Editing a minibinder against Spore-associated protein A

The starting design was a 91-residue helical minibinder that laid its third helix across the strands of Spore-associated protein A, from Actinomycetes, with its C-terminal tail against a neighboring loop. All structures and binding changes described here were predicted by computation, and none was checked by measurement.

Target sequence: MIDSAALTAGGTRRGRVYLLYNAGNGYNCVVTLKDTDVGRATTVSAYLEVQGKARSIDSGAFEYYAGPVRASAAGACVKWGGAVAGASYGSPFEHCG

Starting binder sequence: MNILEMSPEERKEIIEKYYEKMVEVAKEEAKKGKGISLEELKKIRKKFRSAASSPKRLIKALVIYAAMMADYPKYAEVMDEMMEEMGVPGK

Modelled complex:
Amino acid sequence: MIDSAALTAGGTRRGRVYLLYNAGNGYNCVVTLKDTDVGRATTVSAYLEVQGKARSIDSGAFEYYAGPVRASAAGACVKWGGAVAGASYGSPFEHCG
Amino acid sequence: MNILEMSPEERKEIIEKYYEKMVEVAKEEAKKGKGISLEELKKIRKKFRSAASSPKRLIKALVIYAAMMADYPKYAEVMDEMMEEMGVPGK
């Protein structure tokens, strides 16, 4: 299963953050893909937080993407999100499986 | 040669090579009642092939499905080989 959100600023989609999840086994993975400045190191981030646990974050000056950030979340909700310069997304706790 | 320097035909050849390997993994995993179905693998192959003319679009698709396939170790091995042969850049 794949969920995603656009990272838009000034009318331009600068990236998209993806949650990849398997409700059957609790696998969760977050990747943020850049749509602008692709191939140039710019700040981009991805995070995944399993309810009741510390948030896992991958953030840095990357050329193409941030992540993968992985966790097992069987029986728990997750928050997921990411950012590029000027745009971010953060989900509520969801996909409680 | 990296993915940016390849022609669409070269990218498609690598996509086909590793699709054939994925099918063999799928046959073995199906005997165990698990894995990614052949139907889903055909959809993934189609997405890679449709992106082959745009290296940036293909990088996005490869990174996403590699992240998905990490949940399936036998497929992840094949996917890692494919991304290495295609010269997909690191993050």

Along that helix, binder Val63 and Ile64 covered a hydrophobic patch formed by target Tyr18, Val31, Leu33 and Tyr65. Polar contacts flanked them, with binder Lys60 pairing with target Asp35 and binder Asp71 hydrogen bonding to target Asn22 and Asn25. Binder Ile59 and Pro89 rested against target Tyr64, and the binder's terminal Lys91 reached target Asp58. Each variant was made from, and compared with, the best design so far, called the parent.

The first variant changed binder aspartate 80 to asparagine, at a site in the fourth helix with no steady target contact. Predicted affinity fell, and the edit was dropped. Asn80 also stayed clear of the target. Elsewhere, binder Lys56 shifted from target Val38 to Asp35, and binder Ala67 lost a hydrogen bond to target Tyr27, but the contacts do not explain how a remote edit would cause this.

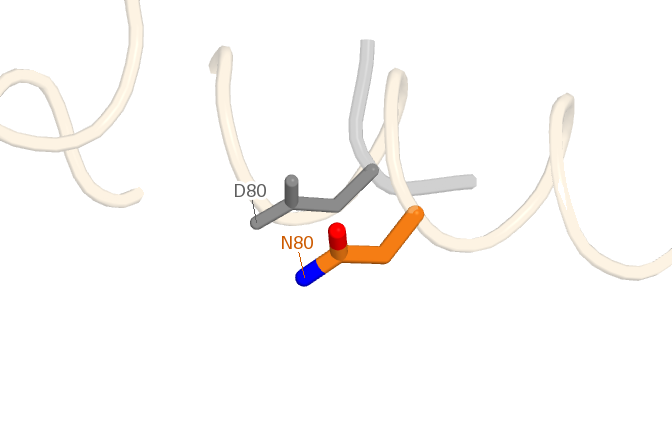
Binder aspartate 80 to asparagine, with the old side chain gray and the new one orange; target residues, blue in close-ups, are too distant to appear here. Here and below, any dashes link polar atoms that lie close in one sampled model; some don't hold up in repeat predictions, and the text doesn't count them.

Binder alanine 67 to tyrosine replaced a small third-helix residue whose backbone hydrogen bonded to target Tyr27. The calculation strongly disfavored it. The new ring lay against target Cys29, Val31, Pro68 and Arg70, but the backbone bond was gone. A bulky side chain here probably changed how the helix sat, so touching more of the target did not mean a better fit.

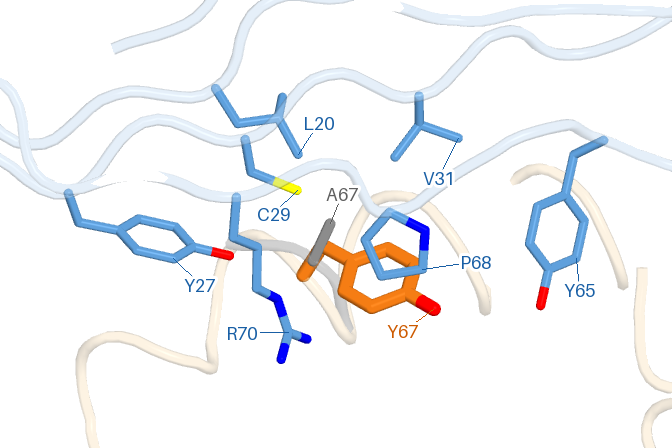
Binder alanine 67 to tyrosine, with target Tyr27, Cys29, Val31, Pro68 and Arg70.

Another variant combined binder isoleucine 64 to glycine with aspartate 71 to glutamate. The isoleucine had touched target Tyr18, Val31 and Leu33, while the aspartate had bonded to target Asn22 and Asn25 and leaned on Tyr27. The pair was predicted to weaken binding greatly, and no reliable bound arrangement emerged. Glycine removes a hydrophobic side chain and tends to destabilize helices, making it a plausible cause, though the longer acid may also have contributed.

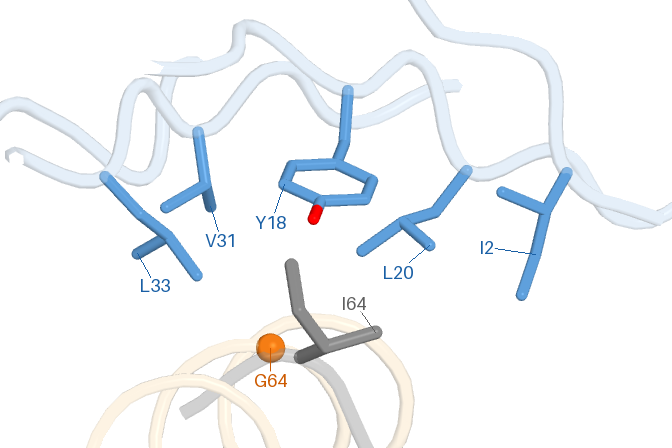
Binder isoleucine 64 to glycine, with target Ile2, Tyr18, Leu20, Val31 and Leu33.

Binder valine 63 to methionine came with methionine 68 to proline. The valine had sat against target Leu33 and Tyr65, whereas the old methionine only grazed target Leu20 and Tyr27. This variant ranked far lower and could not be placed on the target with confidence. Proline lacks the amide hydrogen needed within a helix, and methionine may have crowded the valine's site. Either could account for the result.

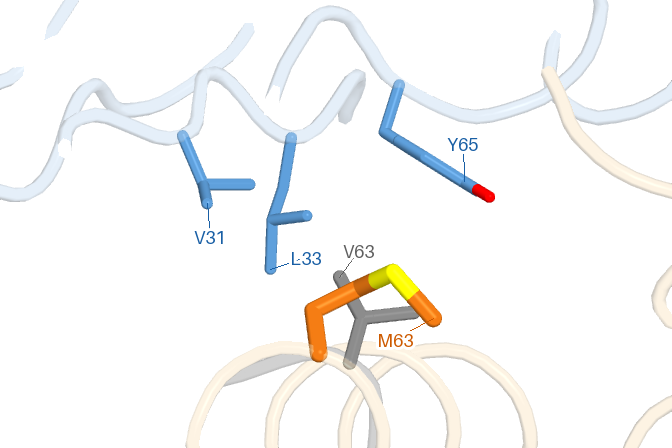
Binder valine 63 to methionine, with target Val31, Leu33 and Tyr65.

Next came binder leucine 4 to isoleucine, in the N-terminal loop, and alanine 70 to threonine, in the third helix. The leucine had brushed target Tyr64, and the alanine had lightly touched target Tyr27 and Arg70. Predicted affinity fell sharply. Binder Ile4 remained marginal, while Thr70 lay against target Arg70 and hydrogen bonded to it. However, backbone bonds were lost from binder Ala67 to target Tyr27 and from binder Lys91 to target Glu63 and Tyr64. Those losses may have outweighed the local gain, though neither edit was tested alone.

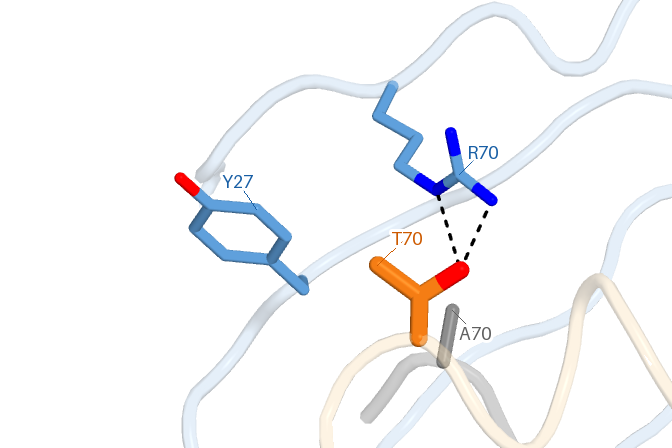
Binder alanine 70 to threonine, with target Tyr27 and Arg70.

Binder valine 63 to tyrosine was a single edit at the site facing target Leu33 and Tyr65. It was expected to reduce affinity greatly, so the starting design remained the parent. The modelled complex was too uncertain to read contacts from. The simplest inference is that a large aromatic ring did not fit where the compact valine had.

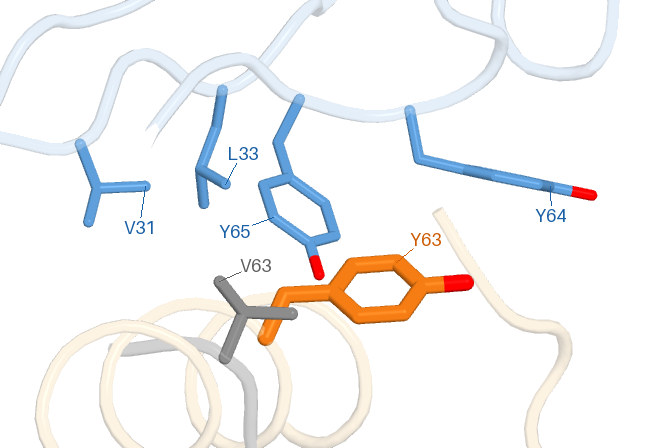
Binder valine 63 to tyrosine, with target Val31, Leu33, Tyr64 and Tyr65.

Binder methionine 1 to lysine was paired with isoleucine 64 to phenylalanine. The methionine had made no lasting contact, and the isoleucine had covered target Tyr18, Val31 and Leu33. Predicted affinity rose, and this variant became the parent. Binder Phe64 spread over target Ile2, Tyr18 and Leu20, and binder Lys60 gained a hydrogen bond to the backbone of target Lys34. A flat ring plausibly suits this broad hydrophobic face. Binder Lys1 found no steady partner, although its contribution cannot be separated out.

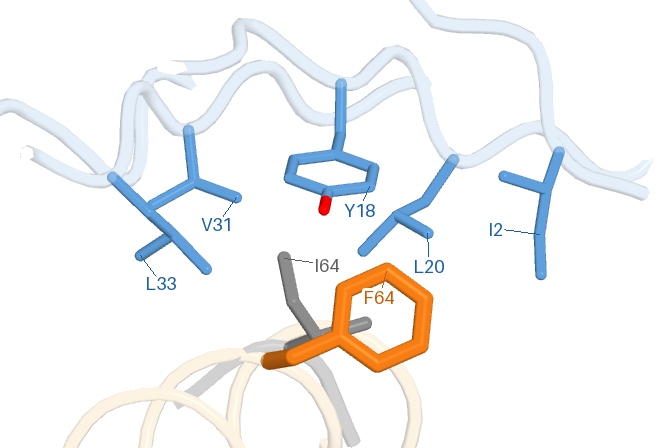
Binder isoleucine 64 to phenylalanine, with target Ile2, Tyr18, Leu20, Val31 and Leu33.

Binder valine 63 to lysine altered a residue that, in this parent, rested on target Tyr65. The variant ranked far lower. The lysine still reached Tyr65, but binder Lys60 lost target Leu33 and binder Phe64 lost target Ile2. New contacts farther along, including a salt bridge from binder Asp71 to target Arg70, did not compensate. A long, charged side chain was probably hard to accommodate in this snug, nonpolar site.

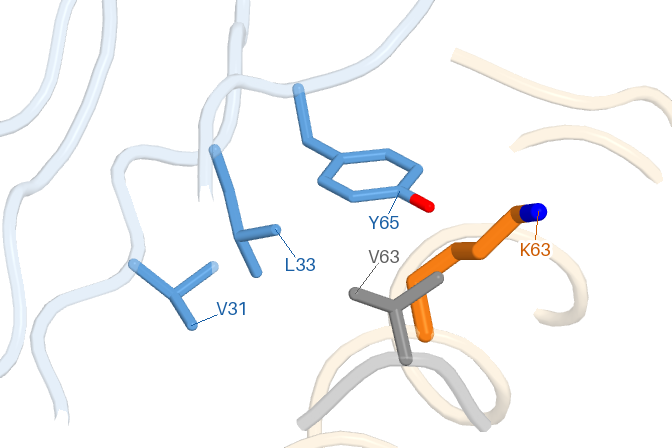
Binder valine 63 to lysine, with target Val31, Leu33 and Tyr65.

Binder leucine 4 to alanine was tried with aspartate 71 to asparagine. The leucine had skimmed target Tyr64, and the aspartate had hydrogen bonded to target Asn22 and Asn25 while touching Tyr27. The combination was heavily disfavored by the calculation. Binder Ala4 had no steady contact, and Asn71 stayed against target Tyr27 without either hydrogen bond. A carboxylate may be the better acceptor for those target amides, but shortening the leucine could have mattered too.

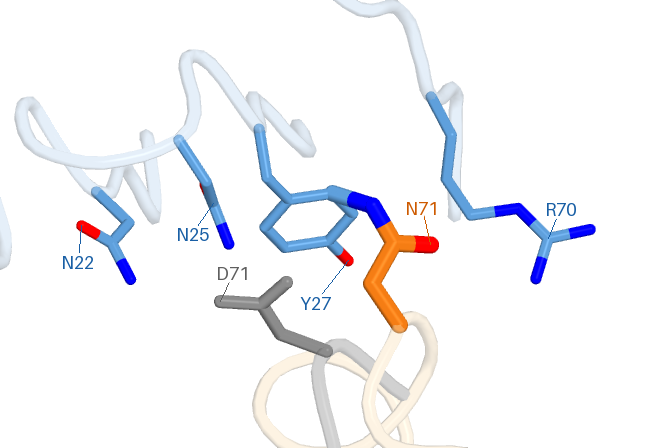
Binder aspartate 71 to asparagine, with target Asn22, Asn25, Tyr27 and Arg70.

Binder leucine 4 to glutamate accompanied lysine 60 to alanine. The leucine had lain at the edge of target Tyr64, while the lysine had touched target Leu33, bonded to the Lys34 backbone and formed a salt bridge with Asp35. These edits were predicted to weaken binding. Binder Glu4 still grazed target Tyr64, and binder Ala60 kept only a faint contact with target Leu33. Losing the lysine's reach and charge is a likely explanation, with the glutamate's share unknown.

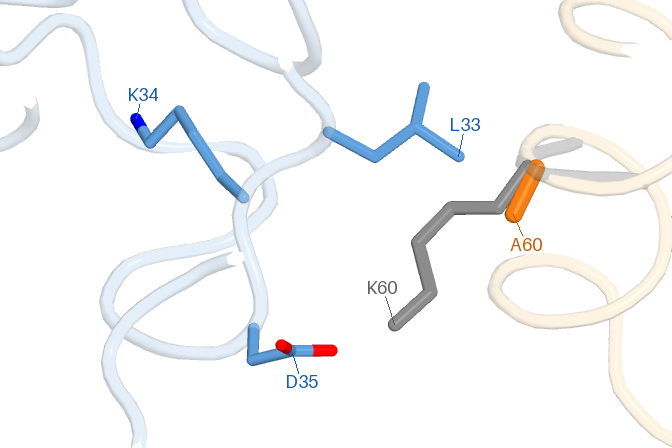
Binder lysine 60 to alanine, with target Leu33, Lys34 and Asp35.

Binder lysine 56 to arginine was combined with lysine 91 to phenylalanine. The first lysine had touched target Val38 and bonded to its backbone. The second had paired with target Asp58, lain against Phe62 and Tyr65, and bonded to the backbone of Glu63, Tyr64 and Gly67. Predicted affinity fell steeply, with no trustworthy placement of the binder. Phenylalanine cannot form a salt bridge, which may have released the tail, although the arginine cannot be ruled out.

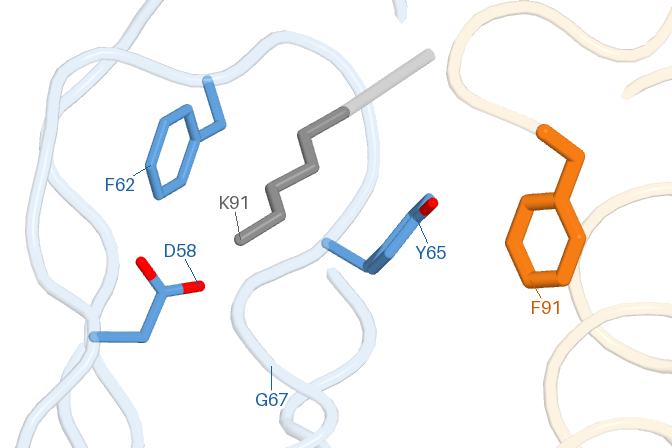
Binder lysine 91 to phenylalanine, with the variant overlaid on the parent's pose beside target Asp58, Phe62, Tyr65 and Gly67.

Binder methionine 68 to glutamate and alanine 70 to leucine changed two peripheral residues, which had made glancing contact with target Leu20 and with target Tyr27 and Arg70, respectively. The pair was expected to enhance affinity, and both edits were carried forward. Binder Glu68 had no steady partner, while Leu70 lay against target Arg70. Binder Ile3 and Leu4 now both met target Tyr64, and Leu4 also reached target Val38, which binder Lys56 had left. Leucine may suit the arginine's aliphatic stem, but the gain could also reflect this wider resettling, and it belongs to both edits together.

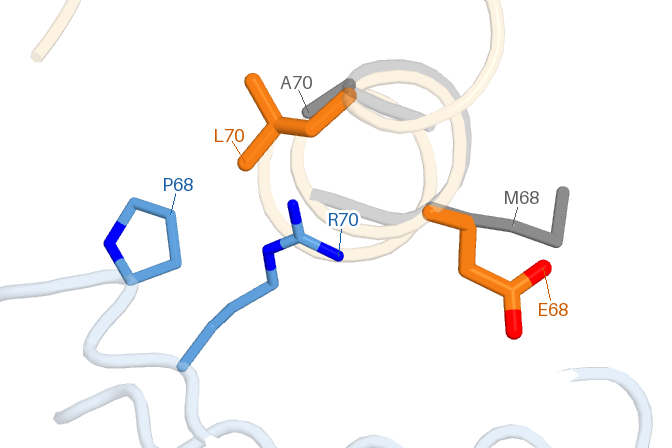
Binder alanine 70 to leucine and methionine 68 to glutamate, with the old binder overlaid on the new pose beside target Pro68 and Arg70.

Binder isoleucine 59 to leucine came with valine 63 to isoleucine. In the parent, the isoleucine touched target Tyr64 and the valine touched target Val31, Leu33 and Tyr65. The variant ranked much lower. Binder Leu59 kept its partner, but Ile63 lost target Leu33, and binder Ile3 and Leu4 lost target Tyr64 and Val38, respectively. Since both edits preserved hydrophobicity, side-chain shape probably mattered at one or both sites.

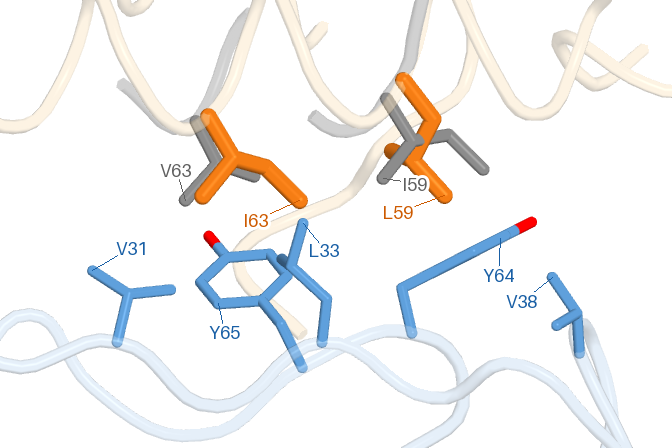
Binder valine 63 to isoleucine and isoleucine 59 to leucine, with target Val31, Leu33, Val38, Tyr64 and Tyr65.

Binder lysine 56 to glutamine replaced a residue that now lay against target Asp35 and bonded to its backbone. This was predicted to weaken binding substantially. The glutamine moved to target Val38, and binder Ile3 and Leu4 lost their hold on the target, although binder Lys60 regained its salt bridge with target Asp35. The lysine's positive charge may have suited that acidic spot, and the glutamine may have displaced the binder's N-terminal loop.

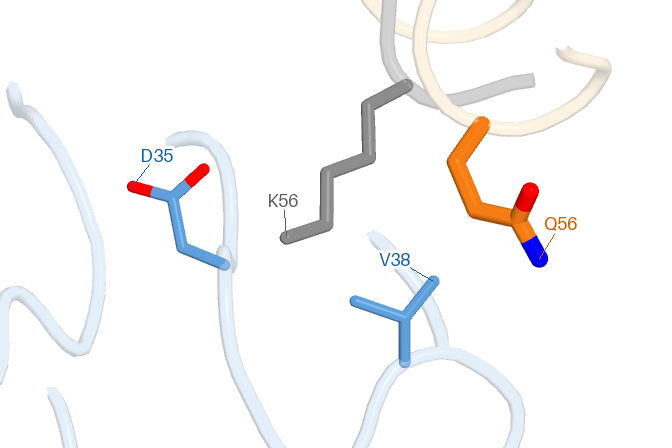
Binder lysine 56 to glutamine, with target Asp35 and Val38.

Binder isoleucine 3 to lysine and isoleucine 59 to threonine changed two residues that both rested on target Tyr64. The calculation strongly disfavored the pair and gave no dependable bound structure. Making both side chains more polar probably stripped hydrophobic cover from the tyrosine ring, though their separate effects are unknown.

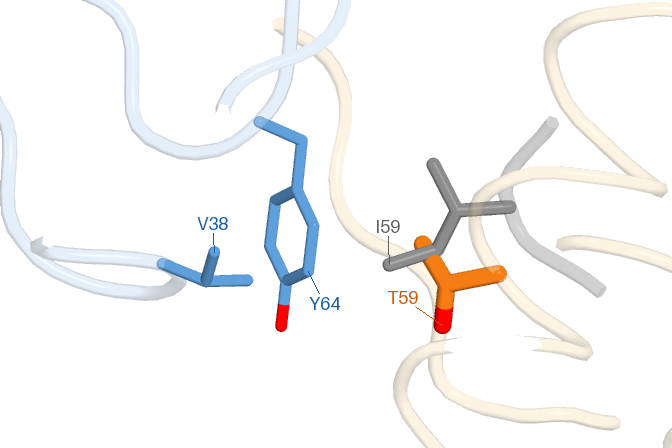
Binder isoleucine 59 to threonine, with target Val38 and Tyr64.

Binder valine 88 to isoleucine lengthened a tail residue that had only just reached target Tyr64 and Tyr65. It was predicted to strengthen binding and was kept. Binder Ile88 settled against target Tyr64, suggesting that the extra carbon closed a small gap while preserving the branched shape.

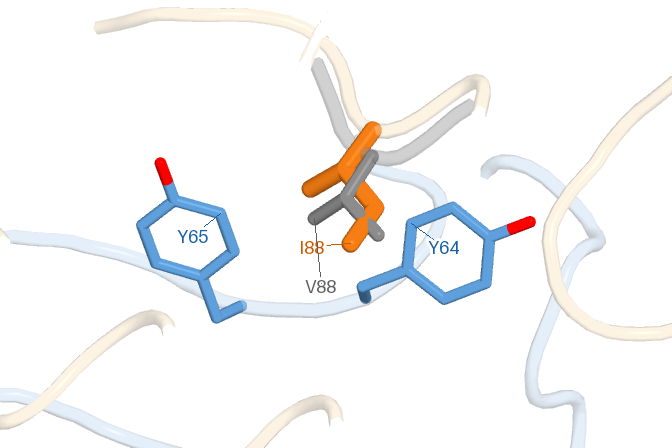
Binder valine 88 to isoleucine, with target Tyr64 and Tyr65.

That variant was the best overall and ranked far higher than the start. It carried five binder edits: methionine 1 to lysine, isoleucine 64 to phenylalanine, methionine 68 to glutamate, alanine 70 to leucine and valine 88 to isoleucine. Its complex was predicted with confidence.

Final binder sequence: KNILEMSPEERKEIIEKYYEKMVEVAKEEAKKGKGISLEELKKIRKKFRSAASSPKRLIKALVFYAAEMLDYPKYAEVMDEMMEEMGIPGK

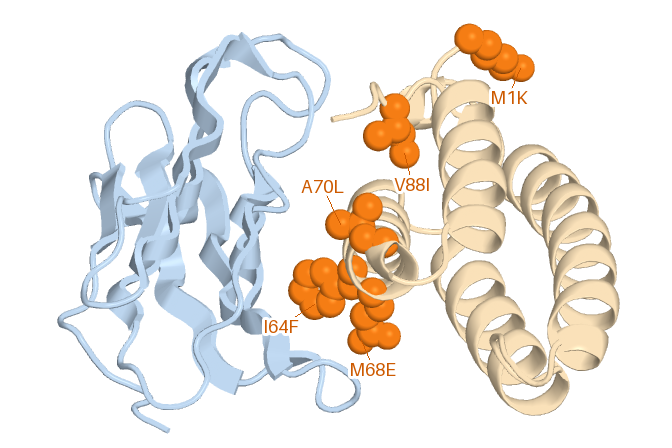
The whole final complex, with the target pale blue, the binder pale orange and side chains that differ from the start as orange spheres.

For this target, the predictions favor closely fitted hydrophobic contact in two places. Over the strands, that means a compact valine at binder position 63 against target Val31, Leu33 and nearby Tyr65, an aromatic ring at binder 64 against target Tyr18, Leu20 and Val31, and a small residue at binder 67. Around target Tyr64, it means nonpolar cover from binder Ile3, Leu4, Ile59, Ile88 and Pro89. At the edges, they favor binder Lys56 and Lys60 near target Asp35 and Leu33, binder Leu70 and Asp71 near target Arg70 and Asn25, and binder Lys91 paired with target Asp58. They argue against enlarging binder positions 63 or 67 and, less directly because the edits came in pairs, against putting glycine or proline in the contact helix or making the cover around target Tyr64 polar.